Engineer: The target is a ferric uptake regulator family protein.

Target sequence: METGSLLSEFFRAIQNNPCIGPSHVSFYAALIELQKEKGYKEPIVIKRIEVMSMARIAGISTYHRLLKDLVAGGYIRYEARFDRKGSRVYL

Starting binder: GRSAFDKLFDLIIRVGADIYEKKKESGDEEFSYSDVVREALDYLIERAGGDYEEELEEQYEEAVKAAAESEEDWKDFIGDFVLVFMIQMEKNQ

A model of the two together, with the target as the first chain:
Amino acid sequence: METGSLLSEFFRAIQNNPCIGPSHVSFYAALIELQKEKGYKEPIVIKRIEVMSMARIAGISTYHRLLKDLVAGGYIRYEARFDRKGSRVYL
Amino acid sequence: GRSAFDKLFDLIIRVGADIYEKKKESGDEEFSYSDVVREALDYLIERAGGDYEEELEEQYEEAVKAAAESEEDWKDFIGDFVLVFMIQMEKNQ
Repeated sequence: METGSLLSEFFRAIQNNPCIGPSHVSFYAALIELQKEKGYKEPIVIKRIEVMSMARIAGISTYHRLLKDLVAGGYIRYEARFDRKGSRVYL
Repeated sequence: GRSAFDKLFDLIIRVGADIYEKKKESGDEEFSYSDVVREALDYLIERAGGDYEEELEEQYEEAVKAAAESEEDWKDFIGDFVLVFMIQMEKNQ
């Protein structure tokens, strides 16, 4: 799976959604990169701090808002986990 | 403009932070982060009028339990619960 294909499809999918801005793009790109680092597997097991670090997100409220927007828009599926294993993301 | 749900999300995160700071100012260095999470989520549920699904009740208890085991992650647990709460409420209208 090539990361360029995922990003191209994401850009196509958001063409008509003005609520998706540059920070959302950075978030999605970070998820693509994390998937690569974790062996191109789904689900991607993530923790907030690693996504924030890679996507250059400074605030926890901003992190959750961007995540909520991506889930609500149907661009990713998210399964919250309340343990130390981390949450699940499907691109 | 921002949605009412976005405003609620920011509010509950702020409520959690205010609860944390209040407990810290009381001088009780041994306060439980589970209490912070529980109080913030109770505030969210009270605001929603007490109408939420059994599935969310299980996730509520999981988030509170997780905060006792992972002190640094309490904001994450509040944030993740608010996220699943808002998605569920949007589906139910």

Analyst: All the structures and binding effects we discuss are computed predictions, not measurements.

Engineer: The first mutant of the binder is D6S+S32D+I87V. Asp6, in helix 1, forms a salt bridge with target Lys68, Ile87 in helix 4 rests against target Val71, and loop residue Ser32 has no lasting contact. How does it compare with the start?

Analyst: It ranks better and becomes the incumbent, the design to beat. Ser6 only grazes target Ser61 and Arg65, Val87 still meets target Val71, and Asp32 stays unengaged. These contacts don't explain the gain, and no single substitution can take the credit.

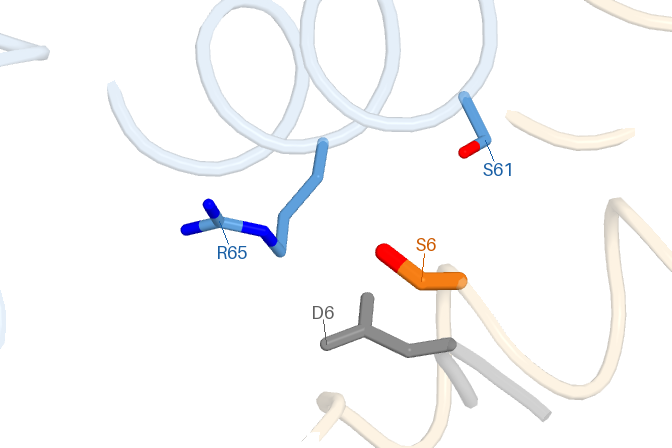
D6S beside target Ser61 and Arg65, with the old binder laid onto the new pose, the old side chain gray, the new one orange and target residues blue. These views use one predicted model apiece and draw its polar contacts as dashes; a bond that most other predictions lack is treated as absent in the text.

Engineer: What about L83V? The binder's Leu83, in helix 4, lies against Leu67 and Lys68 on a target helix.

Analyst: That ranks far better and is carried forward. Val83 keeps those partners and adds target His64. Binder Val87 now reaches target Ala72, though binder Asp80 loses its packing with target Tyr78 and Ala80. The shorter side chain probably lets the two helices settle together more snugly.

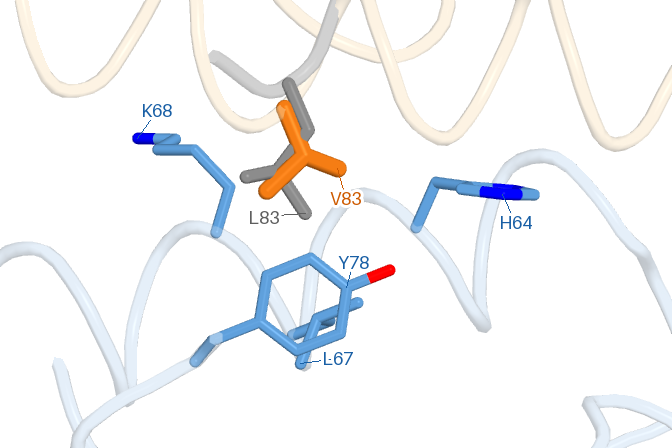
L83V with target His64, Leu67, Lys68 and Tyr78.

Engineer: And E62W+A63F, in binder helix 3? Glu62 brushes Phe82 in a target loop, and Ala63 sits against it.

Analyst: The mutant ranks far worse, so the incumbent stays. Trp62 lies against target Arg81 and Phe82, but Phe63 leaves Phe82 and just skims target Ala80. Two large rings may crowd a spot where alanine lets the target's ring come close.

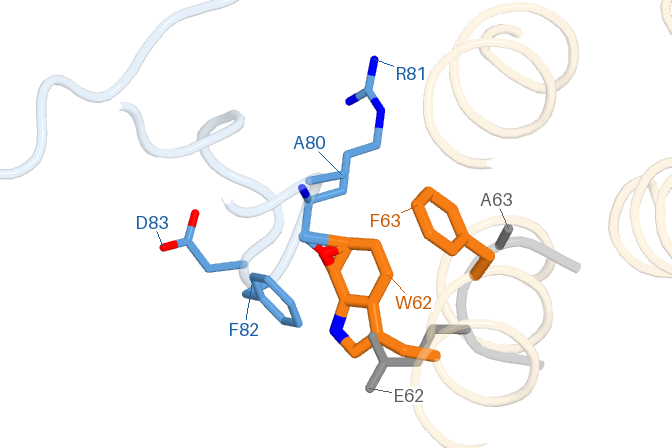
E62W+A63F with target Ala80, Arg81, Phe82 and Asp83.

Engineer: Take D76E+F77P, in binder helix 4. Asp76 lies against target Arg48 and forms a salt bridge with it, while Phe77 contacts target Phe82.

Analyst: Far worse than the incumbent, and no reliable binding arrangement emerges. Proline removes an aromatic contact and tends to disrupt helices, so it is the likelier culprit, but the longer acid at 76 could also contribute.

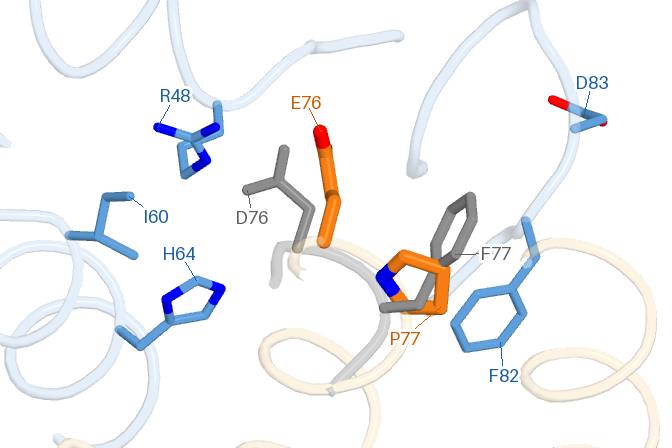
D76E+F77P with target Arg48, Ile60, His64, Phe82 and Asp83.

Engineer: What does D80E do? The binder's Asp80, in helix 4, hydrogen-bonds to target His64 and Tyr78 and touches Phe82.

Analyst: It ranks about level, and the incumbent is kept. Glu80 hydrogen-bonds to target Tyr78 and Ser87 and leans on Tyr78 and Phe82, while binder Asp76 loses its packing against target Arg48. Either acid seems able to find polar partners here.

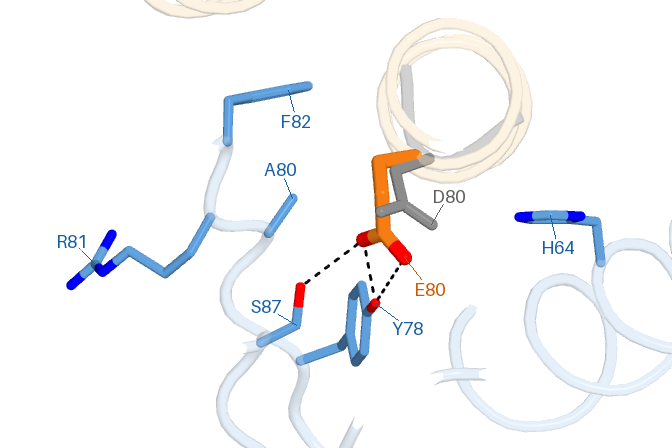
D80E with target His64, Tyr78, Ala80, Arg81, Phe82 and Ser87.

Engineer: Consider F5S+F9V+E62A. In binder helix 1, Phe5 covers target His64, Arg65 and Lys68, and Phe9 covers Ile60, Ser61 and His64. Binder Glu62 brushes target Phe82.

Analyst: This one ranks worse and is dropped. Ser5 hydrogen-bonds to target Lys68, Val9 keeps Ser61 and His64 but loses Ile60, and Ala62 meets Phe82. Binder Asp10 gains a hydrogen bond to target Ser61, while binder Val87 and Glu90 lose packing with target Ala72 and Lys68, respectively. The new hydrogen bonds probably cannot replace the surface the rings buried.

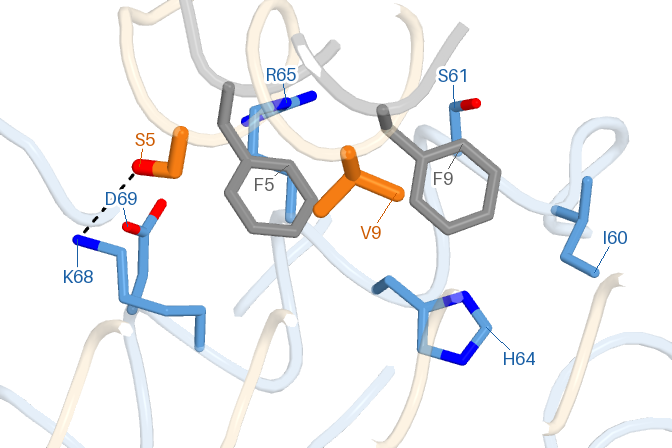
F5S+F9V with target Ile60, Ser61, His64, Arg65, Lys68 and Asp69.

Engineer: How about E90A? Glu90, late in binder helix 4, lies along target Lys68 and makes a salt bridge with it.

Analyst: It ranks worse and isn't kept. Ala90 has no persistent contact with the target. Since this is the only substitution, the likely cost is the glutamate's charge pairing and reach.

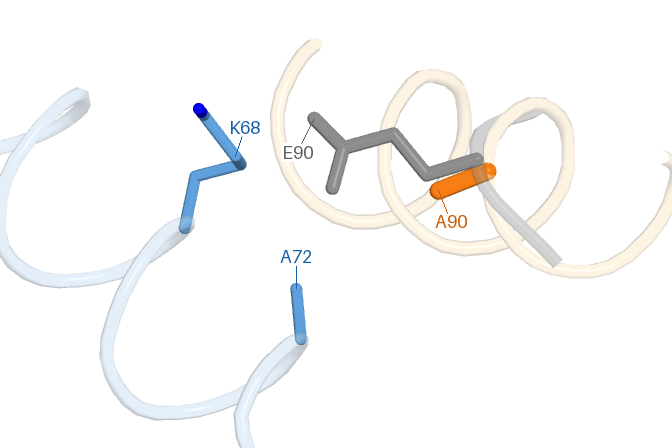
E90A with target Lys68 and Ala72.

Engineer: Then E72D+D73L, in the binder loop before helix 4? Neither Glu72 nor Asp73 holds a stable contact with the target.

Analyst: The pair ranks far better and becomes the incumbent. Asp72 forms a salt bridge with target Arg84, while Leu73 and binder Ser70 lie against that arginine. Binder Phe77 adds target Asp83, and binder Asp80 regains packing with target Tyr78 but loses its hydrogen bond to His64. Arginine has a charged tip on a nonpolar stem, so an acid beside a leucine plausibly suits both parts, though their shares can't be separated.

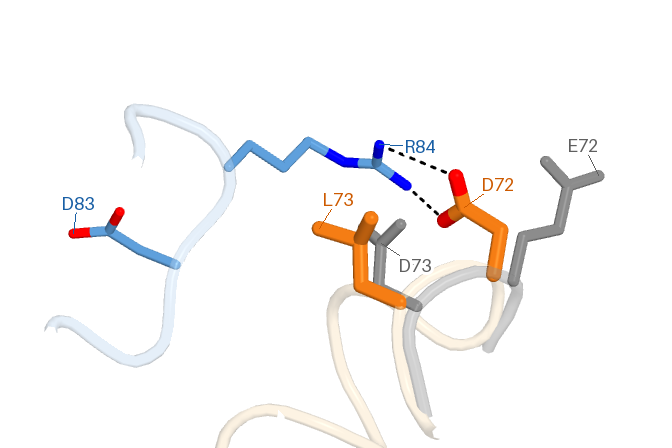
E72D+D73L with target Asp83 and Arg84.

Engineer: What happens with G79H+D80M? In binder helix 4, Gly79 is just within reach of target His64. Asp80 now rests on target Tyr78 and hydrogen-bonds to it and to Ser87.

Analyst: It ranks far worse, with no dependable placement on the target, and is discarded. Methionine cannot reproduce the acid's hydrogen bonds, and histidine may not fit where glycine sat. Either could be responsible.

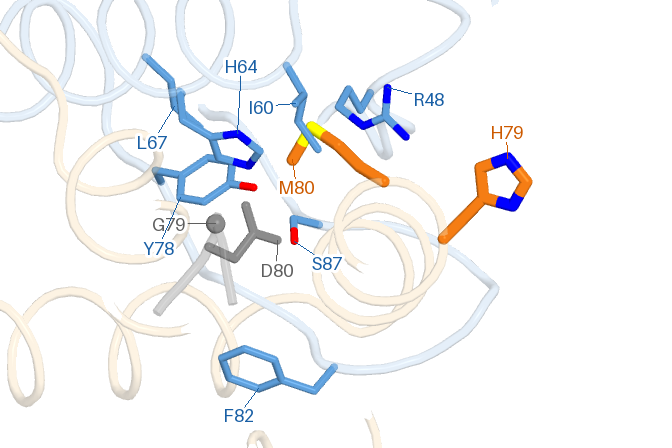
G79H+D80M laid onto the earlier design's pose, with target Arg48, Ile60, His64, Leu67, Tyr78, Phe82 and Ser87.

Engineer: And F5Y+E62Y+F77D? Binder Phe5 covers target His64, Arg65 and Lys68. Binder Glu62 and Phe77 both lie against target Phe82, and Phe77 also meets Asp83.

Analyst: The incumbent holds, as this ranks far worse and its docking is uncertain. Asp77 would put a negative charge near the target's Phe82 ring and acidic Asp83, a plausible mismatch. The tyrosines can't be judged separately.

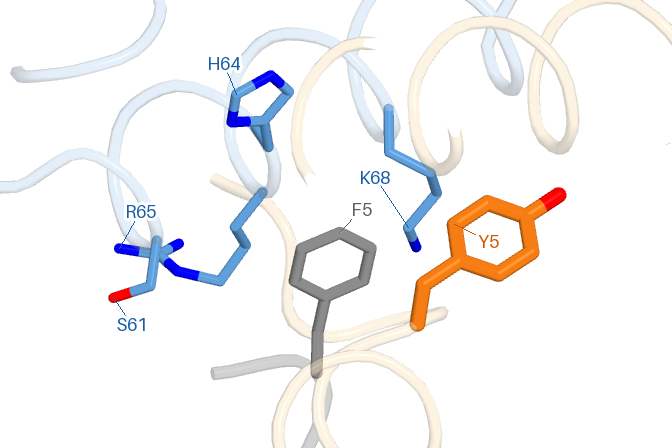
F5Y laid onto the earlier design's pose, with target Ser61, His64, Arg65 and Lys68.

Engineer: How does A63L+L73F+D76S fare? The binder's Ala63 touches target Phe82, its Leu73 rests on target Arg84, and its Asp76 pairs with target Arg48.

Analyst: It also ranks far worse and is set aside. The complex is too uncertain to read contacts from. Serine gives up the salt bridge, and the larger residues at 63 and 73 may crowd the target loop.

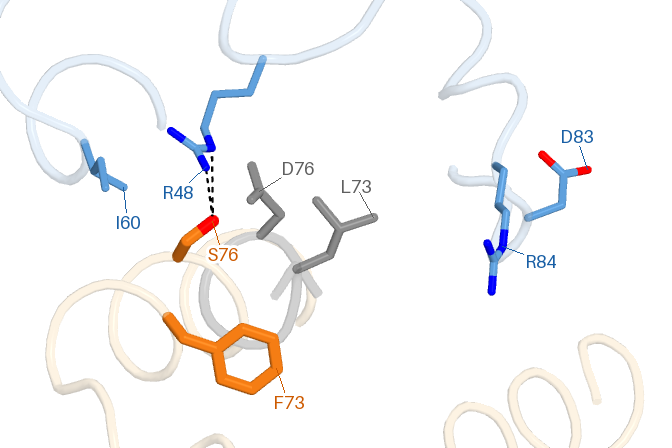
L73F+D76S with target Arg48, Ile60, Asp83 and Arg84.

Engineer: What of R2Q+L73F? Arg2, near the binder's N-terminus, has no regular partner on the target, and Leu73 sits against target Arg84.

Analyst: The ranking is far worse, with no trustworthy pose, so Arg2 and Leu73 stay. Both mutants containing L73F do poorly, which suggests the rigid ring fits less well than leucine. An effect of R2Q can't be excluded.

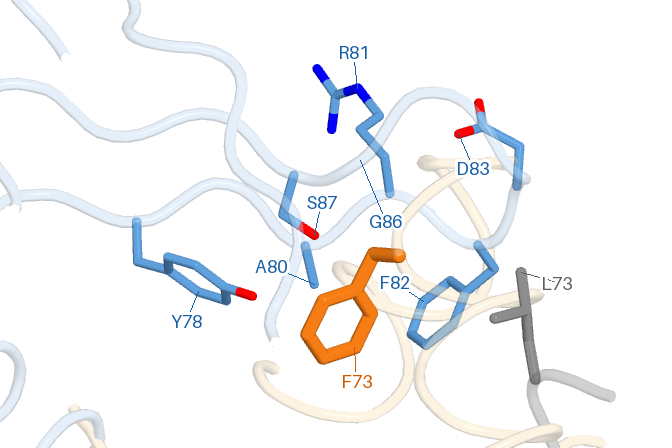
L73F laid onto the earlier design's pose, with target Tyr78, Ala80, Arg81, Phe82, Asp83, Gly86 and Ser87.

Engineer: Take F5G+S6Q+F9H, all in binder helix 1. Phe5 and Phe9 together cover target Ile60, Ser61, His64, Arg65 and Lys68, while Ser6 grazes Ser61 and Arg65.

Analyst: That ranks far worse than the incumbent, and the prediction finds no convincing complex. Glycine removes a ring and can loosen a helix, while histidine is more polar than phenylalanine. The nonpolar face of helix 1 is probably compromised.

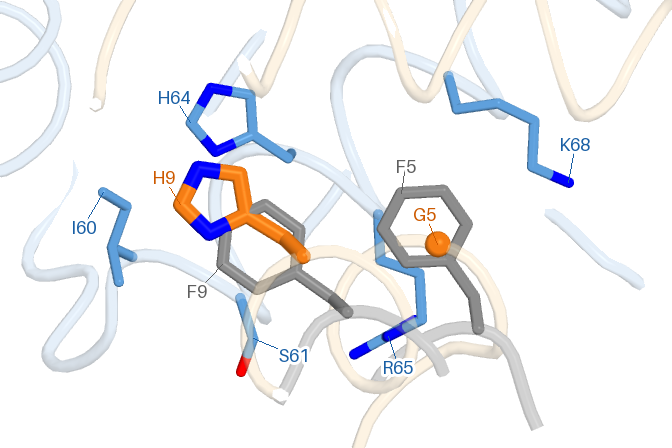
F5G+F9H laid onto the earlier design's pose, with target Ile60, Ser61, His64, Arg65 and Lys68.

Engineer: And F5Q+D76W? Binder Phe5 lies over target His64, Arg65 and Lys68, and binder Asp76 has its salt bridge to target Arg48.

Analyst: It ranks far worse and is not adopted. The binder docks differently, with Trp76 against target His64 and Lys68 and Gln5 only skimming Ile60. Losing anchors on separate helices may be what lets it shift.

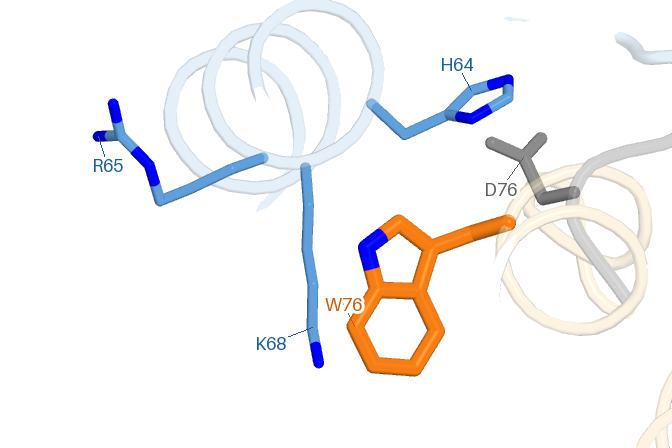
D76W with target His64, Arg65 and Lys68, the old binder laid onto the new pose.

Engineer: What about S6L+M86V+E90D? Binder Ser6 lightly touches target Ser61 and Arg65. In binder helix 4, Met86 and Glu90 both contact target Lys68, Glu90 through a salt bridge.

Analyst: Far worse, without a well-defined binding position, so nothing carries forward. The shorter Val86 and Asp90 may fall short of the target lysine, and Leu6 adds nonpolar bulk beside polar residues. Their effects can't be untangled.

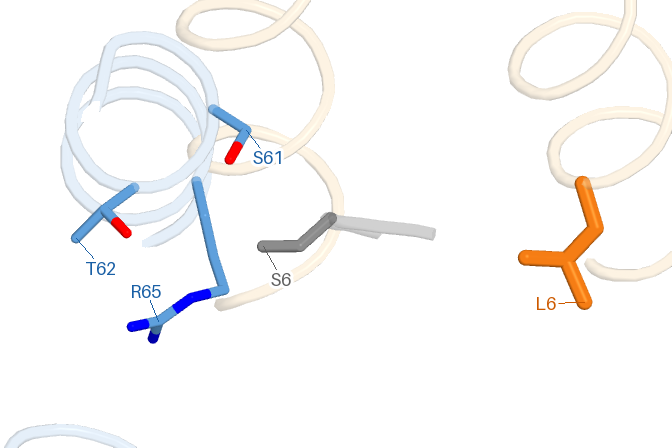
S6L laid onto the earlier design's pose, with target Ser61, Thr62 and Arg65.

Engineer: Consider E62Q+F81L+E90K. Binder Glu62 rests against target Phe82, Phe81 in binder helix 4 brushes the same ring, and binder Glu90 pairs with target Lys68.

Analyst: The incumbent stays, because this ranks far worse. Gln62 and Leu81 keep similar contacts, but Lys90 leaves target Lys68 and just reaches Ala72. Binder Ser70 loses its hold on target Arg84, while binder Asp80 regains its hydrogen bond to target His64. Charge reversal beside the lysine is a likely cause, consistent with E90A.

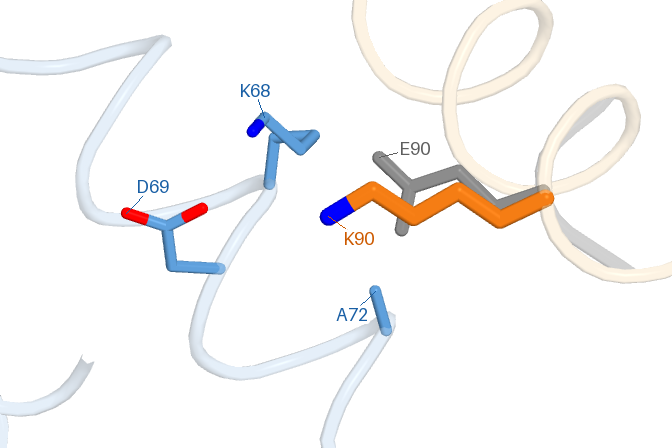
E90K with target Lys68, Asp69 and Ala72.

Engineer: How does S6Q+V83Y compare? Binder Ser6 grazes target Ser61 and Arg65, and binder Val83 nestles against target His64, Leu67 and Lys68.

Analyst: It ranks far worse and is dropped. Gln6 lies against target Ser61 and Arg65 and hydrogen-bonds to the arginine, while Tyr83 trades target His64 for Tyr78. Binder Asp10 and Phe81 gain contacts, but binder Ser70 loses target Arg84 and binder Met86 loses target Lys68. Tyrosine may wedge the helices apart, in keeping with valine outranking leucine, though Gln6 could share the blame.

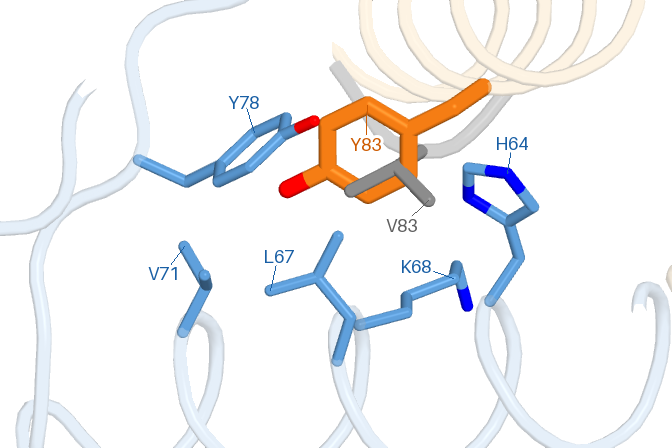
V83Y with target His64, Leu67, Lys68, Val71 and Tyr78.

Engineer: And K75Y+D76L, in binder helix 4? Lys75 has only a glancing contact with target Ile60, and Asp76 pairs with target Arg48.

Analyst: This ranks far worse, and no pose is predicted with confidence. Leucine cannot balance the arginine's charge, which probably matters, although tyrosine's bulk may too.

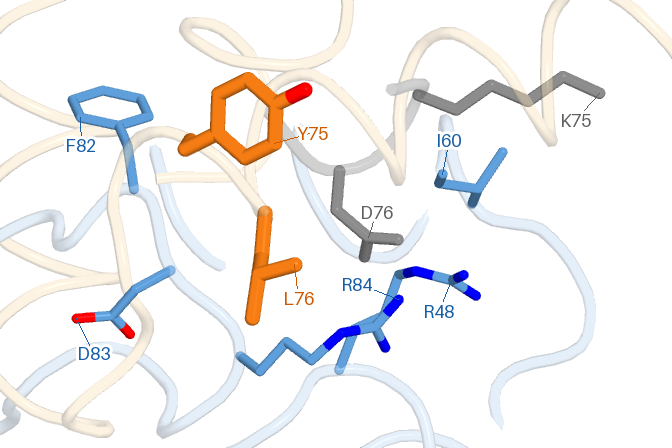
K75Y+D76L laid onto the earlier design's pose, with target Arg48, Ile60, Phe82, Asp83 and Arg84.

Engineer: Which design comes out best overall?

Analyst: The incumbent carrying D6S+S32D+E72D+D73L+L83V+I87V. It ranks far better than the start, and its interface is predicted with confidence.

Final binder: GRSAFSKLFDLIIRVGADIYEKKKESGDEEFDYSDVVREALDYLIERAGGDYEEELEEQYEEAVKAAAESEDLWKDFIGDFVVVFMVQMEKNQ

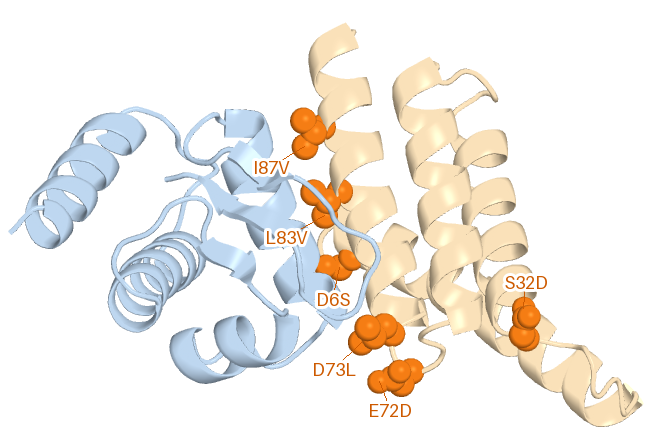
The whole final complex, with the target pale blue, the binder pale orange and side chains that differ from the start as orange spheres.

Engineer: So what does this target want from a binder?

Analyst: Along the target helix from Ile60 to Ala72, the predictions favor phenylalanines at binder positions 5 and 9, compact valines at 83 and 87, and methionine at 86. The clearest evidence is for valine over leucine at 83. Around target Phe82, the best design keeps its own Phe77 and helix 3 residues Gln59, Glu62, Ala63 and Ala66.

They also favor acids facing the target's basic residues: binder Glu90 for Lys68, binder Asp76 for Arg48, and binder Asp72, supported by Ser70 and Leu73, for Arg84. Only Glu90 is examined alone, and every replacement of Asp76 comes with other substitutions. Binder position 80 accepts either acid near target Tyr78 and Ser87.

What the predictions disfavor, mostly in combined substitutions, is extra bulk at binder positions 63, 73 and 83, stripping the rings from 5, 9 and 77, and removing or reversing the acidic charges at 76, 80 and 90.